Interviewer: The target is an acetyltransferase from Bacillota, with this sequence: MKIRNACKEDAQQLIAIYASYVEKTAITFEYQVPSLEEFEERIEKTKQKFPYLVAEEEGILQGYAYASVYYNHAAYDWTVELSIYIKEEARGKHIGSQLYASLERNLQEAGFVNLLVCIALPNNASLTFHKKHGYEQVAHFKKVGYKFDKWYDIVWMQKRLLD

The starting minibinder is: GRYDSPYERRKRRRERRAELRRTRAFLRYWQRQLRDFRNAPGPRTEQTEKEERSIEEIIANKKRRIRELEEEDRRDNADGDDDDR

Co-folded model of the target and the binder:
């Protein structure tokens, strides 16, 4: 298995991974799967400012992770939000841990300090995963996300790469 | 040109210089990525060519953006910002 920078040509396989999260879960609050062209643009735009990584095994993408703007203000230049999506049949193979280790290393090299994740509840797998990787819960917002005719809580978790 | 109160000029200059700082840092990050990529052992494949090209495009975009911001900075200073008056 290889972890590398995403390219726009990865978009077709990444959409297939992402679509199940969009259509079946509140893990993303996006309502509709983006078009191929829109997903390609997201990859290219994100890479201009942040690492965007894929996990590949013999040409087949197993998952991806990237950073994005937390809030567009200069005071937050060293703070990013992270996102990770793993192909369902690829879970339990440590792919998420390897993606995050690489992503965090790249973010540290690029000068970022604060790593934030936003997790819609319930999601014990994500909470456990992030706690094991050194993130701690720092906020709980009640009933702020709406999807599937239902309100969801979110939590924020944080890891600092500096003391 | 456009209207320029002293406050708006100072704000625009600060925002531009913050963007310059971020863009220069990310340019250095991608230049390191390209160097490490080119020095990595392994066969040259269609995939490795795509990865290298992607990094090169990012670097070119960052260099172009830096030139644009530096040119804007020179124009604003040439308009008599009077910081030295």
């Amino acid at each position: 298995m290889k972890i590398r920078n995403a390219c726009k040509e990865d978009a077709q396989q990444l959409i297939a991974i992402y679509a199940s999260y969009v259509e079946k879960t509140a893990i993303t609050f996006e309502y509709q799967v983006p078009s191929l062209e829109e997903f390609e643009e997201r990859i290219e735009k994100t890479k201009q400012k942040f690492p965007y990584l894929v996990a590949e095994e013999e040409g087949i993408l197993q998952g991806y992770a990237y950073a994005s703007v937390y809030y567009n203000h200069a005071a937050y230049d060293w703070t990013v939000e992270l996102s990770i999506y793993i192909k369902e049949e690829a879970r339990g193979k440590h792919i998420g841990s390897q993606l995050y280790a690489s992503l965090e290393r790249n973010l540290q090299e690029a000068g970022f300090v604060n790593l934030l994740v936003c997790i819609a509840l319930p999601n014990n797998a994500s909470l456990t995963f992030h706690k094991k990787h050194g993130y701690e819960q720092v906020a709980h917002f009640k009933k702020v996300g709406y999807k599937f005719d239902k309100w969801y809580d979110i939590v924020w978790m944080q890891k600092r790469l500096l003391d | 040109g456009r209207y320029d109160s002293p406050y708006e000029r100072r704000k625009r200059r600060r925002e531009r210089r913050a963007e310059l700082r971020r863009t220069r840092a990310f340019l250095r990050y991608w230049q390191r990525q390209l160097r490490d990529f080119r020095n990595a052992p392994g066969p040259r494949t269609e995939q490795t060519e795509k990865e290298e090209r992607s990094i090169e495009e990012i670097i070119a975009n960052k260099k172009r953006r830096i030139r644009e911001l530096e040119e804007e900075d020179r124009r604003d200073n040439a308009d008599g910002d009077d910081d030295d008056r």

Designer: None of these binders has been made or tested, so all structures and binding effects are predictions.

Interviewer: What does I58T, in the binder's second helix, do?

Designer: Computed binding goes down. Threonine is smaller than isoleucine and adds a polar hydroxyl, but neither the start nor this mutant can be placed reliably on the target, so contacts offer no explanation. The start remains the reference, the best design so far, on which each mutant is built and judged.

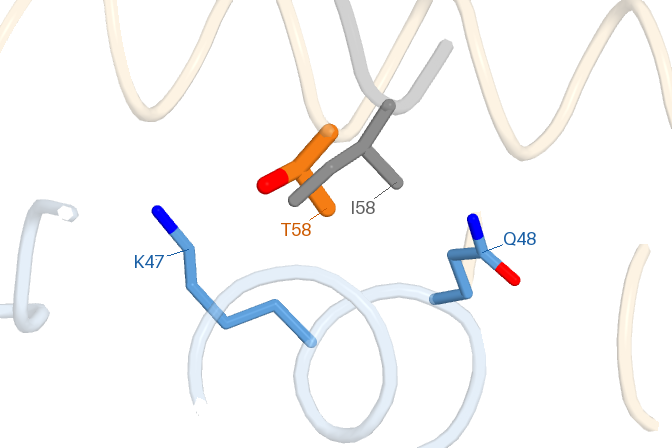
Binder substitution I58T near target Lys47 and Gln48, with the old side chain gray, the new one orange and target residues blue. These views use one predicted model apiece and draw its polar contacts as dashes; the text goes by what most predictions agree on, which may be fewer bonds.

Interviewer: And R22H, in the first helix?

Designer: It is a poorer predicted binder, and we keep Arg22. Histidine gives up arginine's reach and most of its positive charge, though with both binding modes uncertain, I cannot name a lost contact.

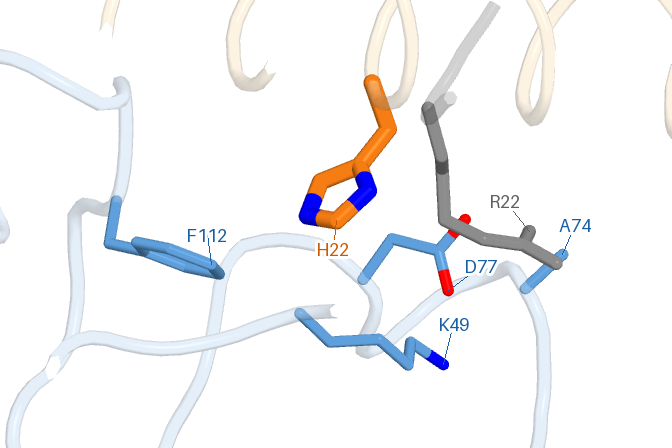
R22H with target Lys49, Ala74, Asp77 and Phe112.

Interviewer: What about the same exchange further along that helix, R32H?

Designer: This mutant is also expected to be a weaker binder than the start. Its position on the target is unresolved, which leaves the cause open.

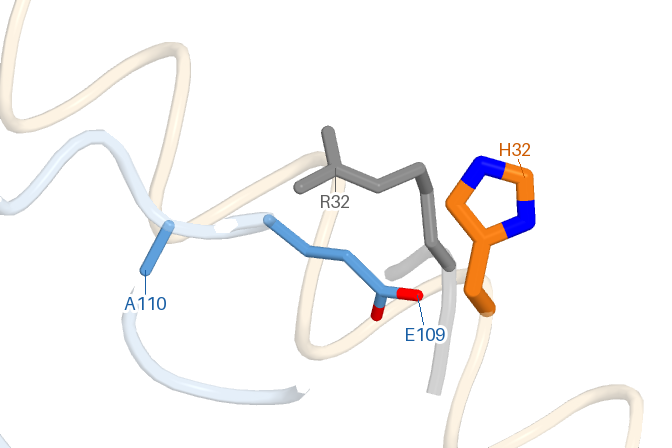
R32H beside target Glu109 and Ala110.

Interviewer: How does S54Q fare in the second helix?

Designer: Computed binding drops, so Ser54 stays. Glutamine is polar like serine but needs more room; without a dependable complex, I cannot tell whether that matters.

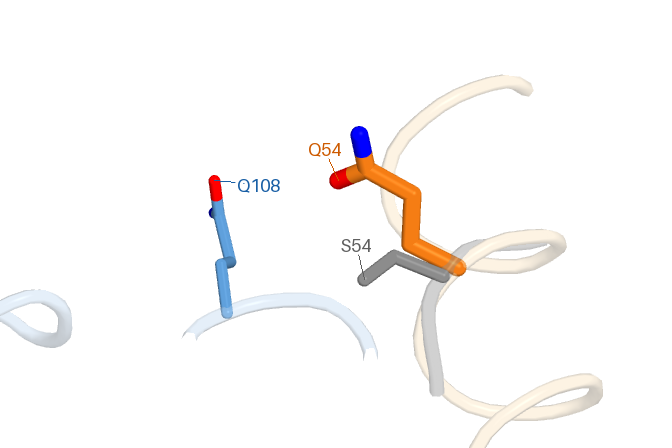
S54Q with target Gln108, the old binder laid onto the new pose.

Interviewer: Suppose I58T is paired with R10Q in the first helix?

Designer: The pair makes a poorer predicted binder, again with no settled placement. Removing the charge at binder position 10 does not rescue I58T, and the start is still the reference.

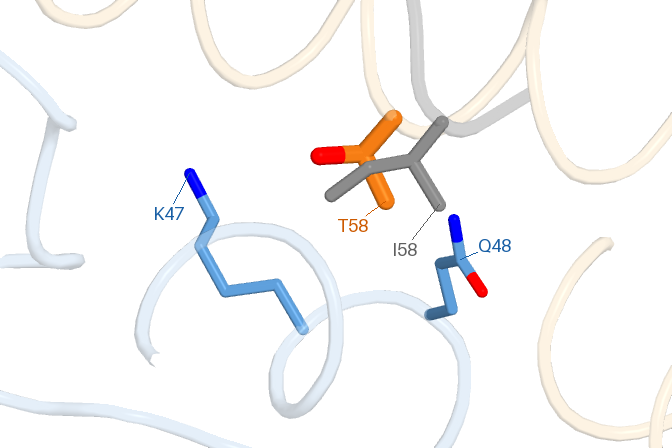
I58T from the double mutant, near target Lys47 and Gln48.

Interviewer: What happens with I58V?

Designer: Computed binding goes up, and this becomes the reference. The binder now takes a defined position, with Val58 against target Lys47. Valine is one carbon smaller than isoleucine and shaped like threonine, but without the hydroxyl. I infer that this spot suits a compact, nonpolar group, which can lie along the hydrocarbon part of a lysine.

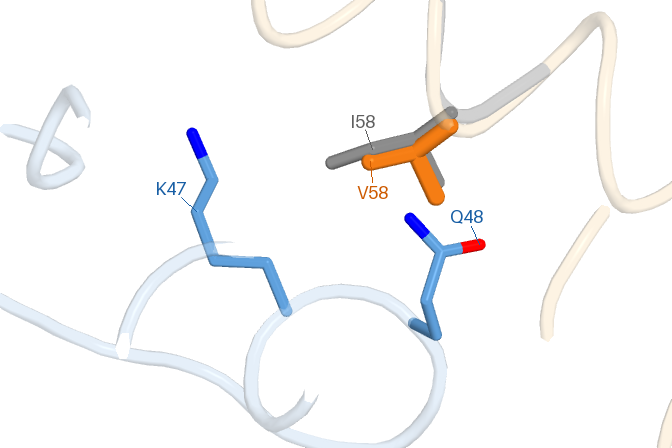
I58V with target Lys47 and Gln48.

Interviewer: What about A18N in the first helix with E51D in the second?

Designer: That is a far poorer predicted binder, so neither is kept. In the reference, binder Ala18 has no lasting target contact, while Glu51 forms salt bridges with target Lys2 and Arg4 and rests against Arg4 and Cys7. The mutant has no reliable placement. Aspartate keeps the charge but may be too short to reach both partners, although A18N could also contribute.

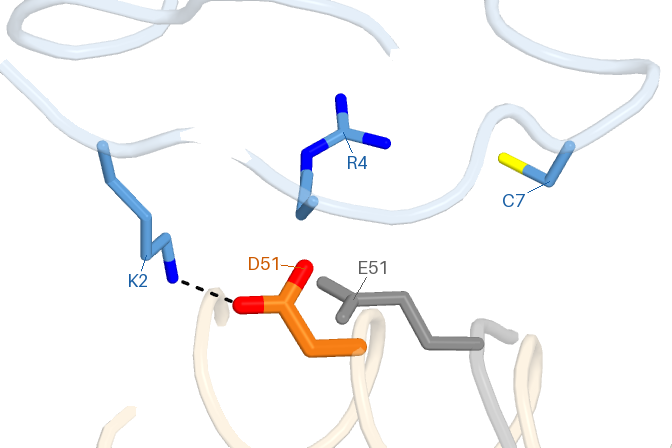
E51D with target Lys2, Arg4 and Cys7.

Interviewer: And F26M with K50R, again one in each helix?

Designer: Computed binding rises sharply, and both join Val58 in the reference. Their partners are unchanged: binder position 26 lies against target Lys49, and position 50 against target Glu9. Elsewhere, binder Arg21 gains a salt bridge to target Asp77 and contact with Trp78, and binder Lys62 gains a hydrogen bond to target Gln48. Flexible methionine may let the helices seat better than a rigid ring does, but this mutant cannot separate the two substitutions.

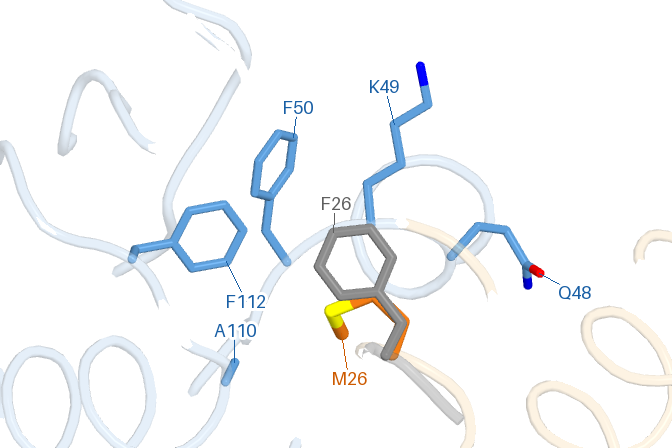
F26M among target Gln48, Lys49, Phe50, Ala110 and Phe112.

Interviewer: What do Q33R and E57N do together?

Designer: They are expected to give a much weaker binder, and the reference stands. Binder Gln33, in the first helix, hydrogen-bonds to target Asn5 and Asn106, whereas Glu57, in the second, sits near the like-charged target Glu44. Removing that repulsion sounds helpful, yet the mutant loses its defined position. Perhaps a long, charged arginine cannot replace an amide that both donates and accepts hydrogen bonds; asparagine also tends to destabilize helices.

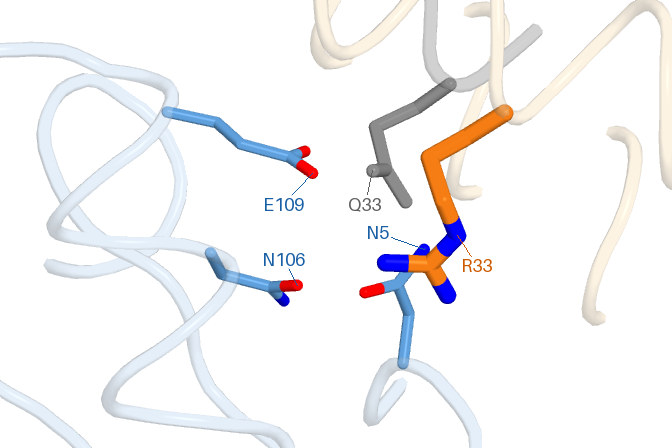
Q33R with target Asn5, Asn106 and Glu109.

Interviewer: How about M26F with V58T?

Designer: Computed binding falls steeply, so both are dropped. Binder Met26 rests on target Lys49, and Val58 on target Lys47 and Gln48; once they are replaced, the binding mode is uncertain. This agrees with the earlier results for phenylalanine and threonine, without showing which costs more.

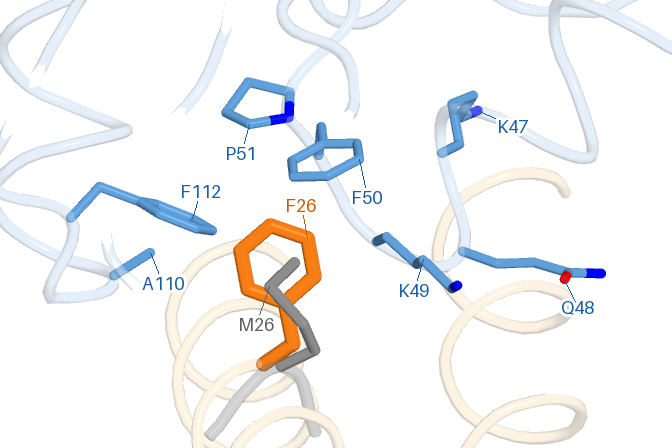
M26F with target Lys47 through Pro51, Ala110 and Phe112.

Interviewer: What about R22I and W30H, both in the first helix?

Designer: The mutant is a much poorer predicted binder and is set aside. In the reference, Arg22 lies against target Asp77, while Trp30 touches target Asn5 and Lys47 and hydrogen-bonds to the Lys47 backbone. Isoleucine removes a positive charge beside an acid, and histidine offers much less surface than tryptophan. Either might explain why no clear complex emerges.

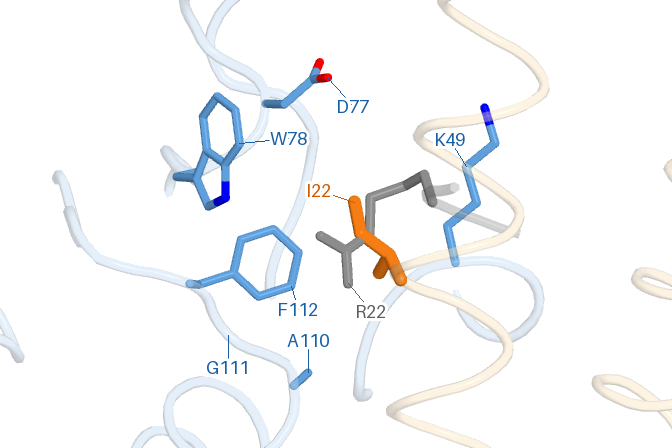
R22I with target residues including Asp77, Trp78 and Phe112.

Interviewer: And M26L with V58I?

Designer: Computed binding goes down a long way, and the reference holds. Binder Leu26 still meets target Lys49, but Ile58 touches target Lys47 without Gln48. Binder Trp30 loses its packing and hydrogen bond with target Lys47, and binder Gln33 its bond to target Asn5. A new contact from binder Gln47 to target Arg4 does not compensate. Small changes in shape seem able to unseat neighboring residues.

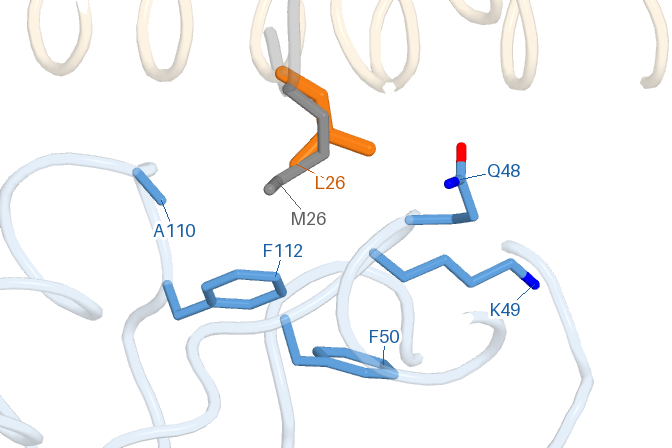
M26L among target Gln48, Lys49, Phe50, Ala110 and Phe112.

Interviewer: What comes of T23L with M26Y?

Designer: A far weaker binder is expected, so neither carries forward. Binder position 23 makes no persistent contact either way. Tyr26 touches more than methionine does, reaching target Gln48, Lys49, Phe50 and Ala110 and hydrogen-bonding to the backbone of Lys49 and Phe50. However, binder Arg21 loses target Asp77 and Trp78, and binder Val58 loses target Gln48. The ring may win local contacts at the expense of the wider fit, though T23L could share the blame.

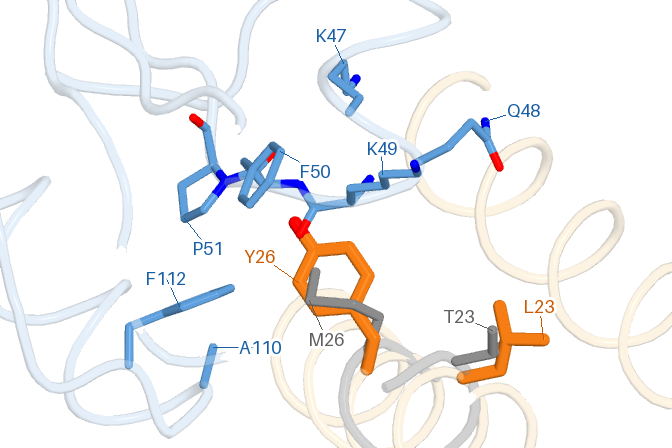
M26Y and T23L with target Lys47 through Pro51, Ala110 and Phe112.

Interviewer: How does M26W with Y29N do?

Designer: It is a far poorer predicted binder, and we retain the reference. There, binder Tyr29 lies along target Asn106, Glu109 and Ala110, on a helix, and hydrogen-bonds to Asn106. The mutant cannot be placed with confidence. Asparagine may be too small to cover that surface, and tryptophan too bulky for Met26's place beside target Lys49.

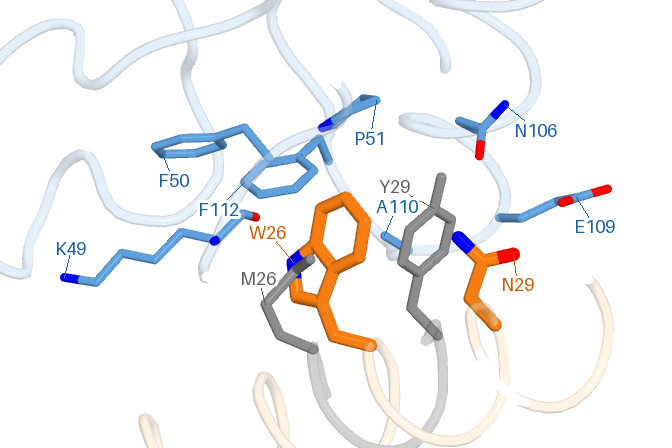
M26W and Y29N with target residues including Lys49, Asn106, Glu109 and Ala110.

Interviewer: And Y29Q with W30Y?

Designer: Computed binding drops heavily, leaving the reference unchanged. Both new side chains can form hydrogen bonds, yet the binding mode becomes unclear. Ring shape may matter, for binder Tyr29 against the target helix or Trp30 against target Asn5 and Lys47, but their effects are entangled here.

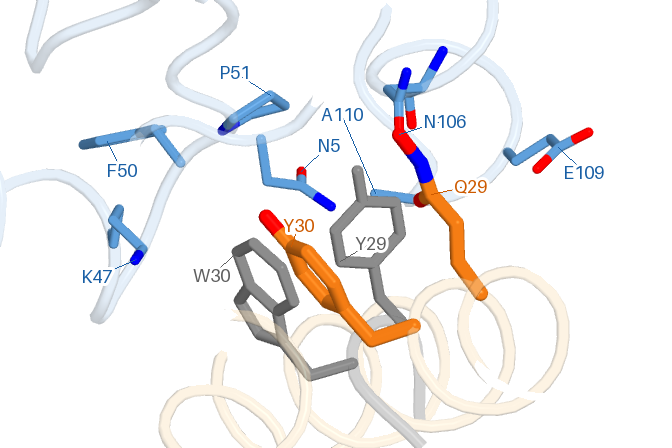
Y29Q and W30Y with target residues including Asn5, Lys47, Asn106 and Glu109.

Interviewer: What about R22Y with Y29L?

Designer: This too is expected to bind much more weakly, and it is not kept. Tyrosine removes the binder's charge next to target Asp77, and leucine cannot make Tyr29's hydrogen bond to target Asn106. These are only plausible causes, since the mutant has no trustworthy placement.

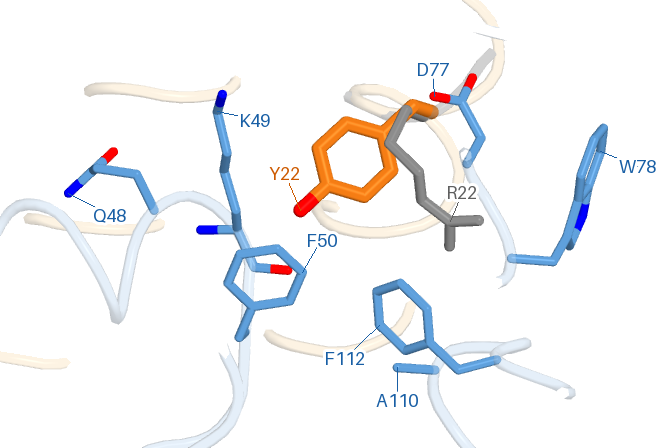
R22Y, laid onto the earlier design's pose, with target residues including Asp77, Trp78 and Phe112.

Interviewer: What do Y3G, in a loop, and I55L, in the second helix, do?

Designer: Computed binding is essentially unchanged, so the reference stays. Binder position 3 has no stable target contact, and either residue at 55 only grazes target Asn5, which probably explains the tolerance. Binder Met26 picks up target Phe112 without evident benefit.

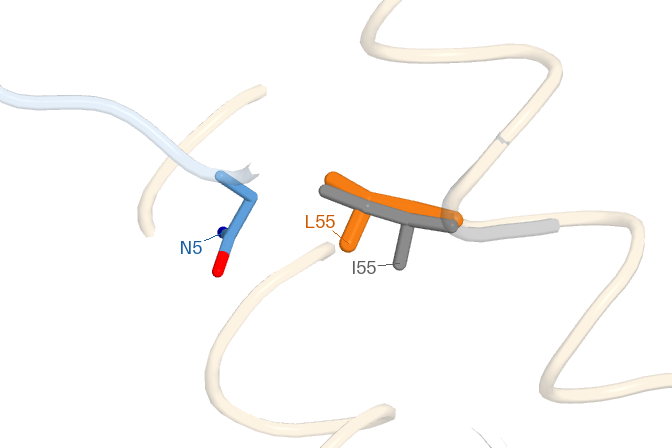
I55L beside target Asn5.

Interviewer: And A25I in the first helix with K62L in the second?

Designer: That is a better predicted binder and becomes the reference. Binder Ala25 only brushes target Ala110, whereas the larger Ile25 rests against target Trp78. Binder Leu62 gives up lysine's hydrogen bonds to target Gln48 but still packs there. Binder Arg22 gains contact with target Trp78, and binder Ser54 with target Cys7, while binder Arg21 loses its salt bridge to target Asp77. Added nonpolar packing may outweigh the lost polar bonds, though neither substitution can be credited alone.

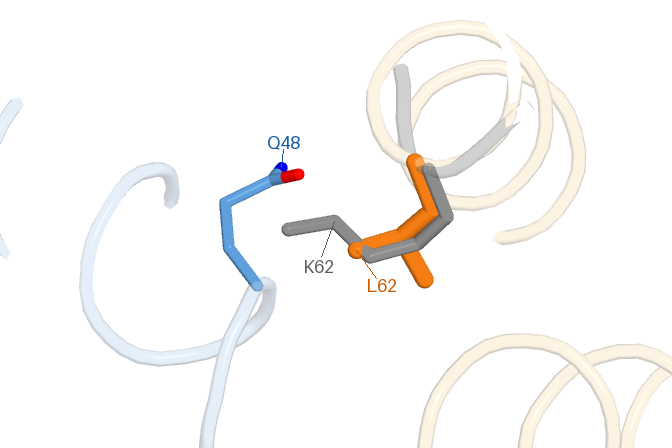
K62L beside target Gln48.

Interviewer: Which design is best overall?

Designer: The one carrying A25I, F26M, K50R, I58V and K62L, a far better predicted binder than the start, with a confidently modelled interface: GRYDSPYERRKRRRERRAELRRTRIMLRYWQRQLRDFRNAPGPRTEQTEREERSIEEVIANLKRRIRELEEEDRRDNADGDDDDR

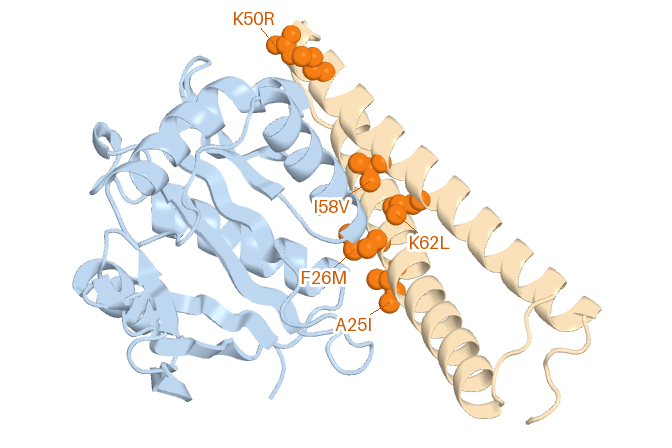
The final complex, with the target pale blue, the binder pale orange and side chains that differ from the start as orange spheres.

Interviewer: What does this target want from a binder?

Designer: The predictions favor two helices fitted around target Lys47, Gln48 and Lys49. On the binder's first helix, they favor flexible Met26 against target Lys49, aromatic Tyr29 along target Asn106, Glu109 and Ala110, and Trp30 packing and hydrogen-bonding at target Lys47. The amide of binder Gln33 bonds to target Asn5, while long, positive Arg22 and nonpolar Ile25 cover the target loop bearing Asp77 and Trp78.

On the second helix, they favor Glu51, an acid long enough to reach target Lys2 and Arg4, and compact, nonpolar Val58 against target Lys47 and Gln48. Binder Arg50 lies by target Glu9, and binder Leu62 by target Gln48. Of the retained substitutions, only I58V is seen alone, and most of the other preferences rest on pairs.

The predictions argue against threonine or isoleucine at binder position 58, histidine at 22 or 32, and glutamine at 54. Less directly, they discourage rings or leucine at 26, a shorter acid at 51, arginine at 33, and replacing Tyr29 or Trp30. They favor a side chain that preserves its neighbors' contacts over one that only adds its own.